Engineer: The target is a Bet v I/Major latex protein domain-containing protein from flowering plants: MATKSEVEVEVKSAPEKFWGAIRDSTELFPKIFPEEYKTIELLEGDGKSIGSVRLVKYAEGTPVVTFAKEKVEAVEVENKMVSYSVIDGEILNLYKNFKATLQVTPKPGAEGSLVKWTLEYDKASDEVPEPELIKEAAVKTFNGLDAYLQNN

The starting design is a 72-residue minibinder: SMTLEEAIRELEETMDKFVKARRELEAAGGKEEKLKERFYILLYKVAYVAAKILRQHPDFDPQVFLDMIKRP

Predicted starting complex, target first:
């Protein structure tokens, strides 16, 4: 049965700046988050357009996972939205049809942005926990990216 | 509010189940789908309990978790 779960993170960076960094994450993230991402390689496409596939290799010591292949499923540049699915990786033993959607919007009445990250998945069985560790990792990454952008 | 001793006990219990599941999967050649699923469920549960311990007891040495995961 399909499940939906999300986090929303308030960041100080302007929407265009944060979105731009997300679009450049294939090269950027291993450089600025080497404790999270060992490498990110393009297997197909440019990493930005629909149908792009990238191979993420997680840093040593990452719980549960060593890699994931992510395929871009949808992109709305004008809405700063991208959706991608995991098409290979250990996480698929827990969550089938694992899809994530990231959207960056202006923070109402203030400077900065809201970063919404939505997961859609089918648990492999009722015993599979909710993906709290995955959501926590995403929040840490978004806050870390914001801190990086504020100093660069 | 869980004490460090209670949290470590929960981790050890979950780890024992994980080690058993790992051995069963290895004995089956690493390819039995339900054994692989059980293995990853338990591995994720171990990681979840470890994360809970670190949030509640930040002076806990995370190397302990790595050593537990690697035990035969």

Where do they meet?

Analyst: All structures and binding effects here come from prediction, not laboratory measurement. The binder uses its second helix. Its Y40, I41, L43, Y44, K45 and Y48 cover a patch that includes the target's nonpolar V64, L94, V128, P129 and L133. Binder E37 rests against target A124, while binder R38 and R55 form salt bridges with target E127 and E136, respectively.

Engineer: Does the binder attach better after K36I?

Analyst: No, it is predicted to attach about as before. Both lysine and isoleucine only graze target N93, so the charge seems to matter little. The starting design remains the current lead.

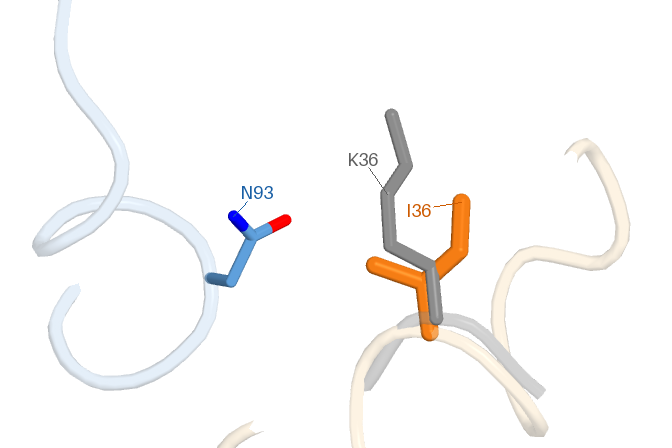
K36I is shown beside target N93, with the old side chain gray, the new one orange and the target blue. Each close-up shows one of several predicted models, with close polar atoms joined by dashes; the text goes by what most predictions agree on, which may be fewer bonds.

Engineer: Determine whether binding rises after E37Y with A51L.

Analyst: No, predicted binding falls sharply. Originally, binder E37 meets target A124 and binder A51 just brushes target L133. The variant cannot be placed reliably, leaving no new contacts to read. Either larger side chain might crowd the interface, and neither is kept.

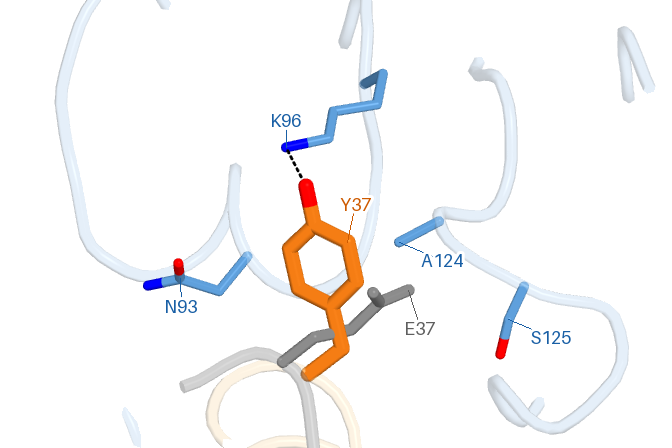
E37Y is shown with target N93, K96, A124 and S125.

Engineer: Does E37V make it bind better?

Analyst: Yes, predicted binding goes up. Valine keeps the contact with target A124, and a small nonpolar side chain plausibly suits that methyl group better than a carboxylate does. Elsewhere, binder E33 gains a salt bridge to target K96, and binder A47 meets target P63. This variant becomes the current lead.

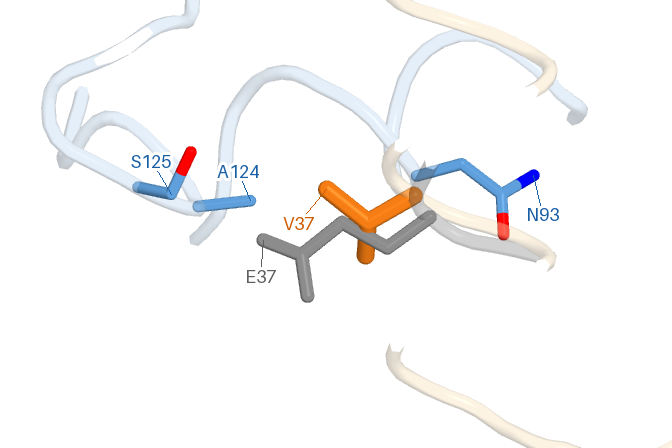
E37V is shown with target N93, A124 and S125.

Engineer: Can you say whether it attaches better after K36T?

Analyst: Modelled attachment is about the same, so lysine stays. In the current lead it lies against target N93, which threonine hardly reaches. The bridge from binder E33 to target K96 also disappears, suggesting that it contributes little.

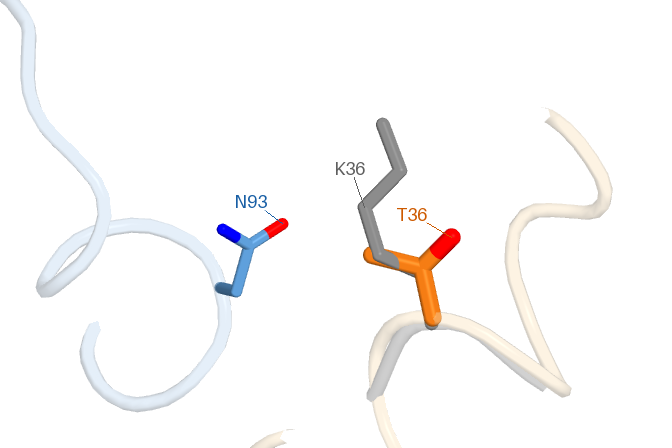
K36T is shown beside target N93.

Engineer: Does binding rise after Y44L?

Analyst: No, it stays flat in the prediction. Leucine keeps the tyrosine's contacts with target V64, L94 and P129, but loses L133 and the hydrogen bonds to the backbone of target E130, E132 and L133. Binder K45 also leaves target P129. Binder Y48 may compensate, since it now touches P129 and bonds to the E130 and E132 backbone. The current lead keeps Y44.

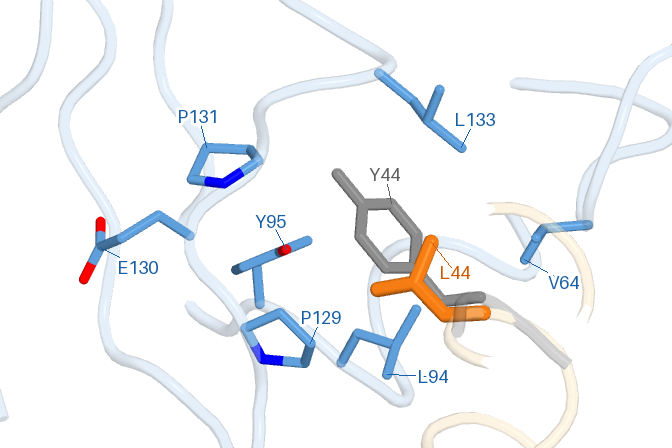
Y44L is shown among target V64, L94, P129, E130 and L133.

Engineer: Do E33Y and Y44L together make it bind better?

Analyst: No, it is predicted to bind worse, and both are dropped. Binder Y33 only skims target K96 and A124, replacing a salt bridge, and binder L44 again lacks the backbone hydrogen bonds, this time without Y48 stepping in. Y44L alone is neutral, which points to E33Y or the combination. The lost bridge is an incomplete explanation, since K36T loses it harmlessly.

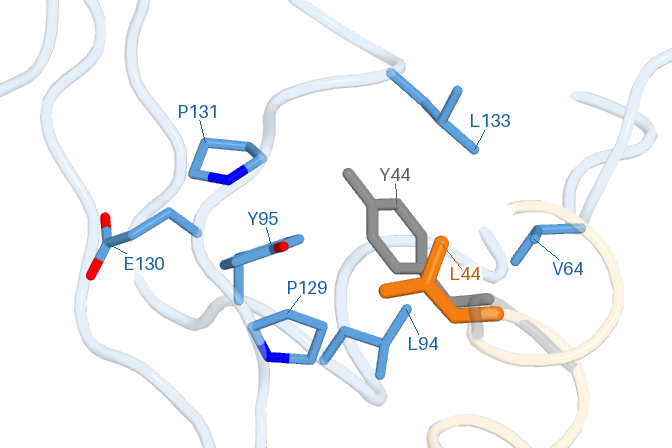
Y44L is shown with target V64, L94, Y95, P129 and L133.

Engineer: Does it attach better after I41Q with R55N?

Analyst: No, it is expected to attach far less well, and no dependable bound arrangement emerges. Binder I41 normally lies against target L94, E127 and V128, while binder R55 pairs with target E136. A polar amide may fit that partly nonpolar spot poorly, and asparagine cannot make the salt bridge, but the effects cannot be separated. The current lead stands.

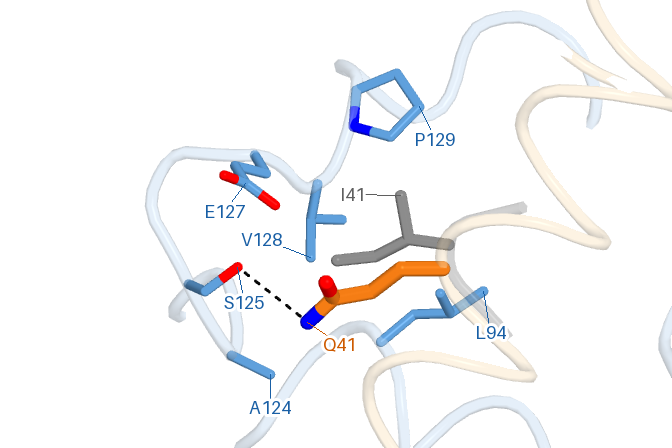
I41Q is shown with target L94, E127, V128 and P129.

Engineer: Determine whether binding rises after A47Y.

Analyst: No, computed binding stays flat. Alanine already touches target P63, and the much larger ring finds no additional partner. There is apparently room for it but no benefit, so alanine stays.

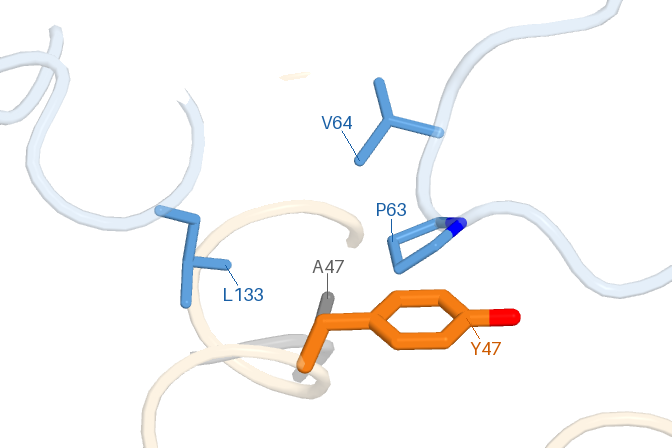
A47Y is shown with target P63, V64 and L133.

Engineer: Quick question: does R55K improve binding?

Analyst: No, predicted binding stays about the same. Arginine bridges to target E136, whereas lysine, though also positive, holds no lasting contact. That bridge therefore looks dispensable, perhaps because water competes for the charges. The current lead keeps R55.

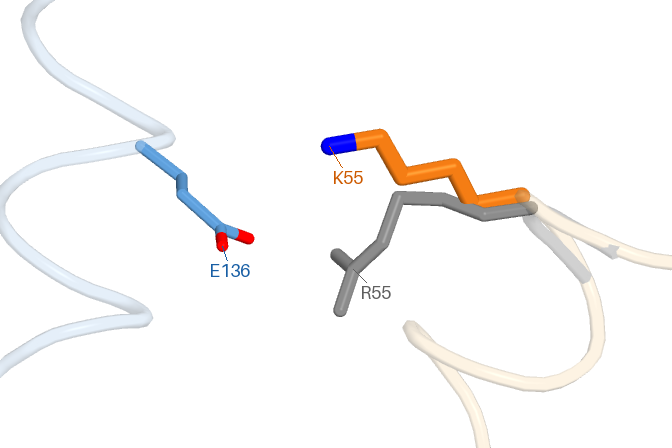
R55K is shown beside target E136.

Engineer: Does it attach better after K36I with I41T?

Analyst: Yes, it attaches better in the prediction. Binder I36 keeps the contact with target N93. Binder T41 retains target E127 but gives up L94 and V128. The binder's E33 salt bridge and its Y44 hydrogen bond to target E130 also go, so the contacts don't explain the gain. K36I is neutral on the starting design, which hints at threonine, but that is a different background. Both mutations enter the current lead.

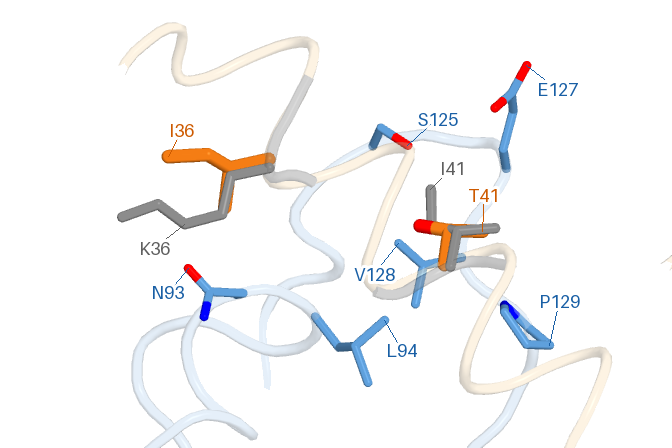
I41T and K36I are shown with target N93, L94, E127 and V128.

Engineer: Does binding rise after A7G with Y48E?

Analyst: Yes, modelled binding rises, and both are carried forward. Binder position 7, in the first helix, has no stable target contact either way. At binder position 48, tyrosine touches target L133, while glutamate touches both L133 and P129. Binder A47 eases away from target P63. A slimmer side chain may fit better at 48, though neither mutation can take the credit alone.

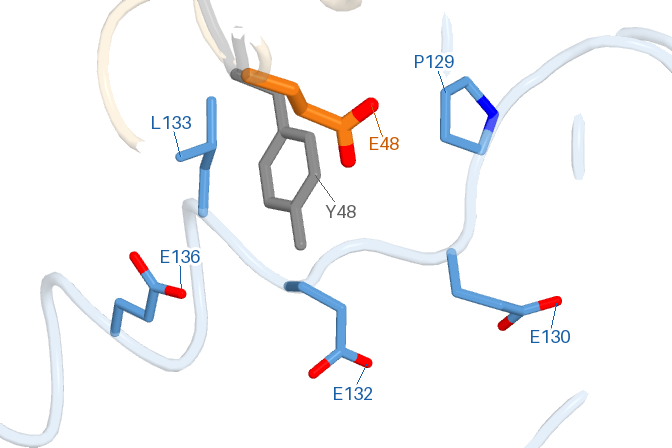
Y48E is shown with target P129, E130, E132, L133 and E136.

Engineer: Does A47Q make it bind better?

Analyst: No, it is predicted to bind worse, so alanine stays. Here alanine lightly brushes target P63, V64 and L133, whereas glutamine settles against P63. Closer contact may not repay the cost of drawing an amide out of water beside nonpolar residues. Size alone seems an unlikely cause, given that an earlier lead tolerates tyrosine.

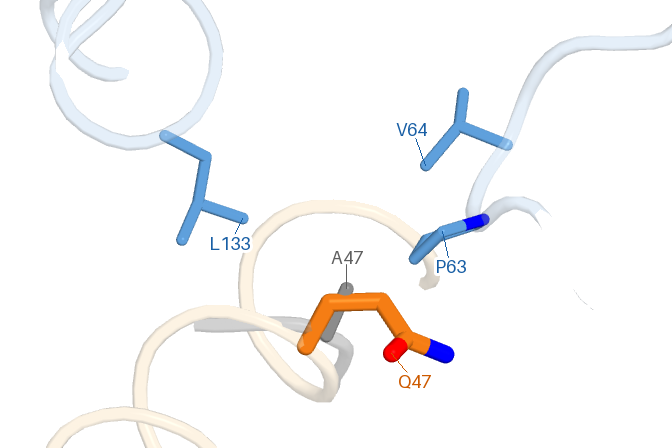
A47Q is shown with target P63, V64 and L133.

Engineer: Can you say whether it attaches better after Y40I with A51V?

Analyst: It is predicted to attach much less well, and neither is kept. Binder Y40 spans target E90, N93 and L94, but isoleucine misses E90. Binder V51 presses on target L133, which alanine only grazes, and binder I36 loses target N93. New contacts from binder T41, K45 and A47 do not make up the difference. The missing ring, the added bulk at 51, or both could be responsible.

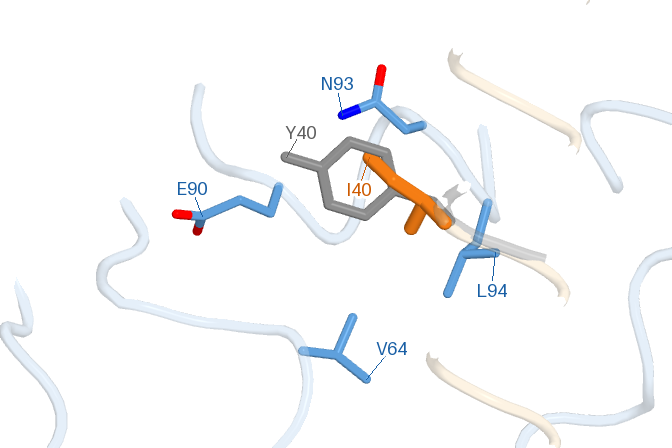
Y40I is shown with target V64, E90, N93 and L94.

Engineer: Determine whether binding rises after Y40V with L43V.

Analyst: No, computed binding falls steeply, and the current lead stands. Binder V43 still touches target V64, as leucine does, and binder A47 regains target P63. Binder V40 keeps target N93 and L94 but loses E90. Two variants now share that loss and a large drop, suggesting that tyrosine's reach matters, although neither isolates it. Valine is also less favorable in a helix than leucine.

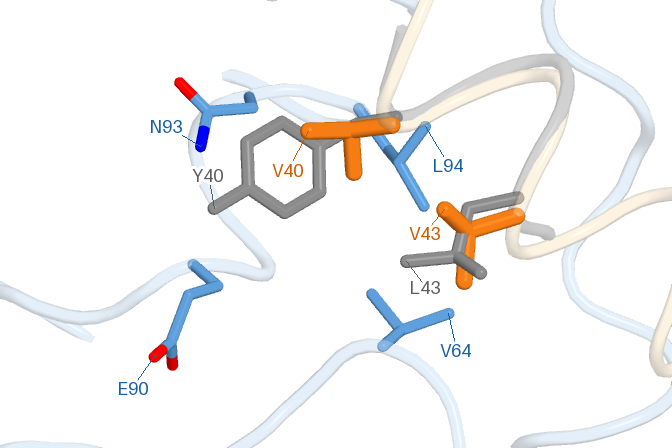
Y40V and L43V are shown with target V64, E90, N93 and L94.

Engineer: Does V46G make it bind better?

Analyst: Yes, predicted binding goes up, making this the current lead. Although on the second helix, neither residue holds a contact with the target. Binder F65, in the third helix, now reaches target P63, while binder Y44 leaves target V64. The effect seems indirect: removing the side chain may let the helices settle differently.

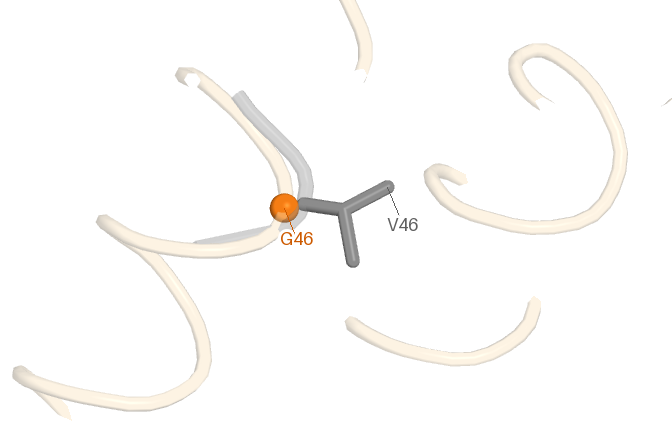
V46G is shown with no target residue near enough to draw.

Engineer: Does it attach better after E48I?

Analyst: No, it is expected to attach about as before, so glutamate stays. Isoleucine keeps target P129 and L133 and adds E132. Since a nonpolar side chain does equally well, contact with P129 and L133 probably matters more here than negative charge.

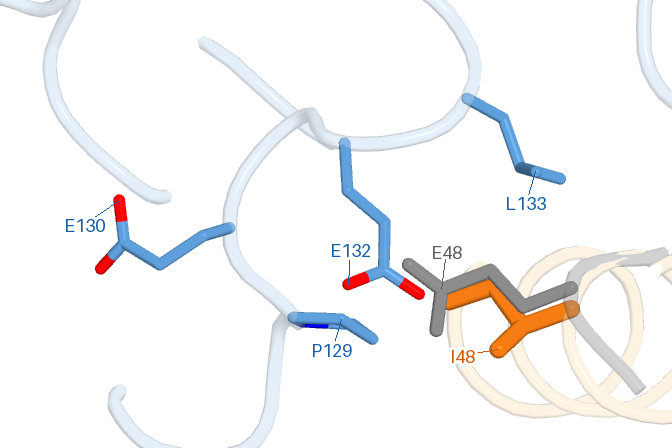
E48I is shown with target P129, E130, E132 and L133.

Engineer: Does binding rise after A51M?

Analyst: No, it falls greatly in the prediction, and alanine stays. Alanine sits just within reach of target L133, while the methionine variant has no trustworthy placement. This mutation isolates position 51. Together with the paired variants carrying leucine or valine there, it suggests too little room for a larger side chain.

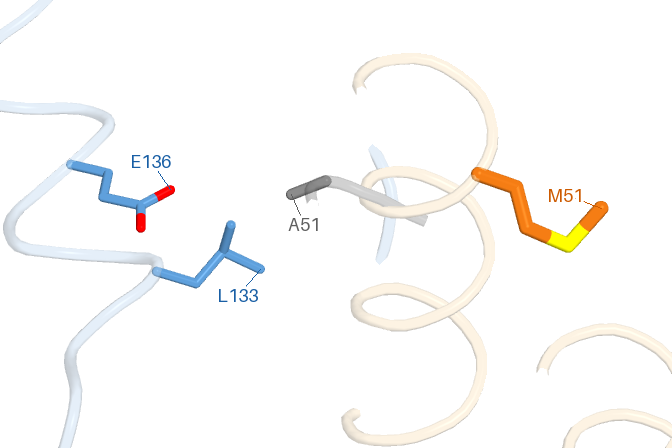
A51M is shown laid onto the earlier design's pose, with target L133 and E136.

Engineer: Quick question: does T41Q improve binding?

Analyst: No, modelled binding is worse, so threonine stays. Both residues touch target E127, but with glutamine, binder R38 loses its bridge to E127 and binder K45 loses target P129. The longer polar side chain may disturb its neighbors' hold on this loop, consistent with the earlier variant containing I41Q.

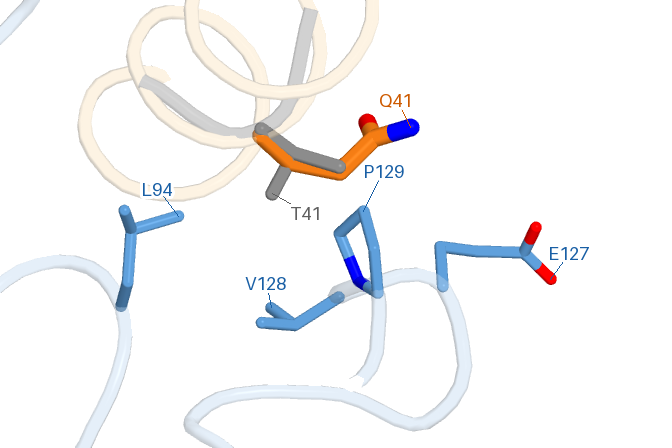
T41Q is shown with target L94, E127, V128 and P129.

Engineer: Does it attach better after V37N with E48Y?

Analyst: No, it is predicted to attach far less well, and neither is kept. Binder N37 trades valine's contact with target A124 for glancing touches on N93, K96 and A124. Binder Y48 keeps target L133 but loses P129. Binder Y44 also loses its hydrogen bond to target E132, though binder T41 gains target V128. Both mutations alter positions changed in earlier improvements, so both may contribute.

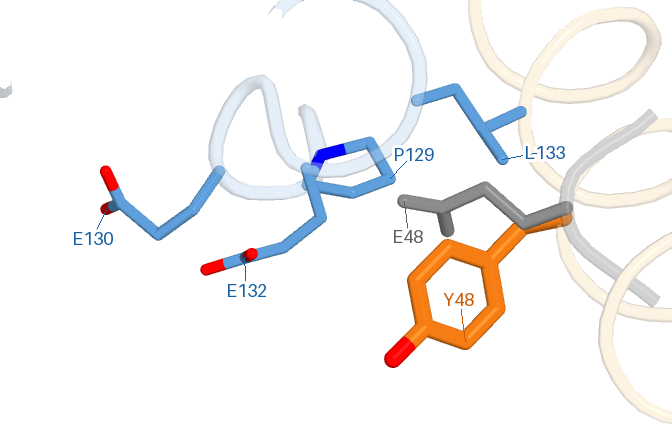
E48Y is shown with target P129, E130, E132 and L133.

Engineer: Which design comes out best overall?

Analyst: The one carrying A7G, K36I, E37V, I41T, V46G and Y48E. It is predicted to bind far better than the start, and its interface is modelled with confidence. Its sequence is: SMTLEEGIRELEETMDKFVKARRELEAAGGKEEKLIVRFYTLLYKGAEVAAKILRQHPDFDPQVFLDMIKRP

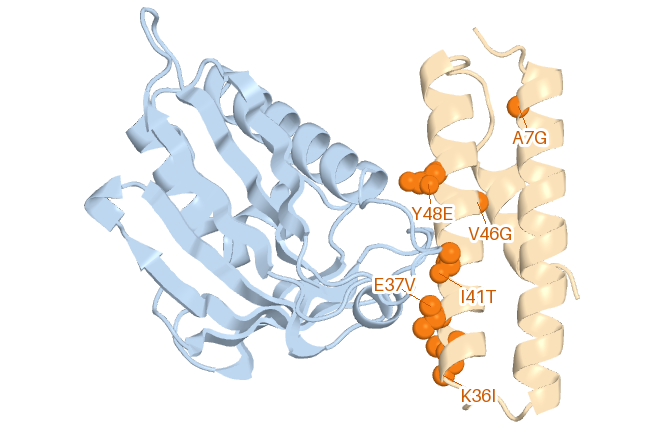
The whole final complex is shown with the target pale blue, the binder pale orange and side chains that differ from the start as orange spheres.

Engineer: What does this target want from a binder?

Analyst: The predictions favor a helix laid across target L94, P129 and L133. Binder Y40 appears to need its long aromatic side chain to span target E90, N93 and L94. Binder Y44 adds nonpolar contact and hydrogen bonds to the target backbone, although leucine can substitute in a design that still has Y48.

Around these, the predictions favor a small nonpolar valine at binder position 37 against target A124, and a compact threonine at 41, together with I36, beside the bridge from binder R38 to target E127. Binder position 48 takes glutamate or isoleucine against target P129 and L133. Binder L43 covers target V64, and glycine at 46 seems to help binder F65 reach target P63. The salt bridges from binder positions 33 and 55 look optional.

On the binder, the predictions argue against anything larger than alanine at 51 and against glutamine at 41 or 47. With less certainty, because the mutations come in pairs, they also disfavor short branched residues at 40 and tyrosine or asparagine at 37.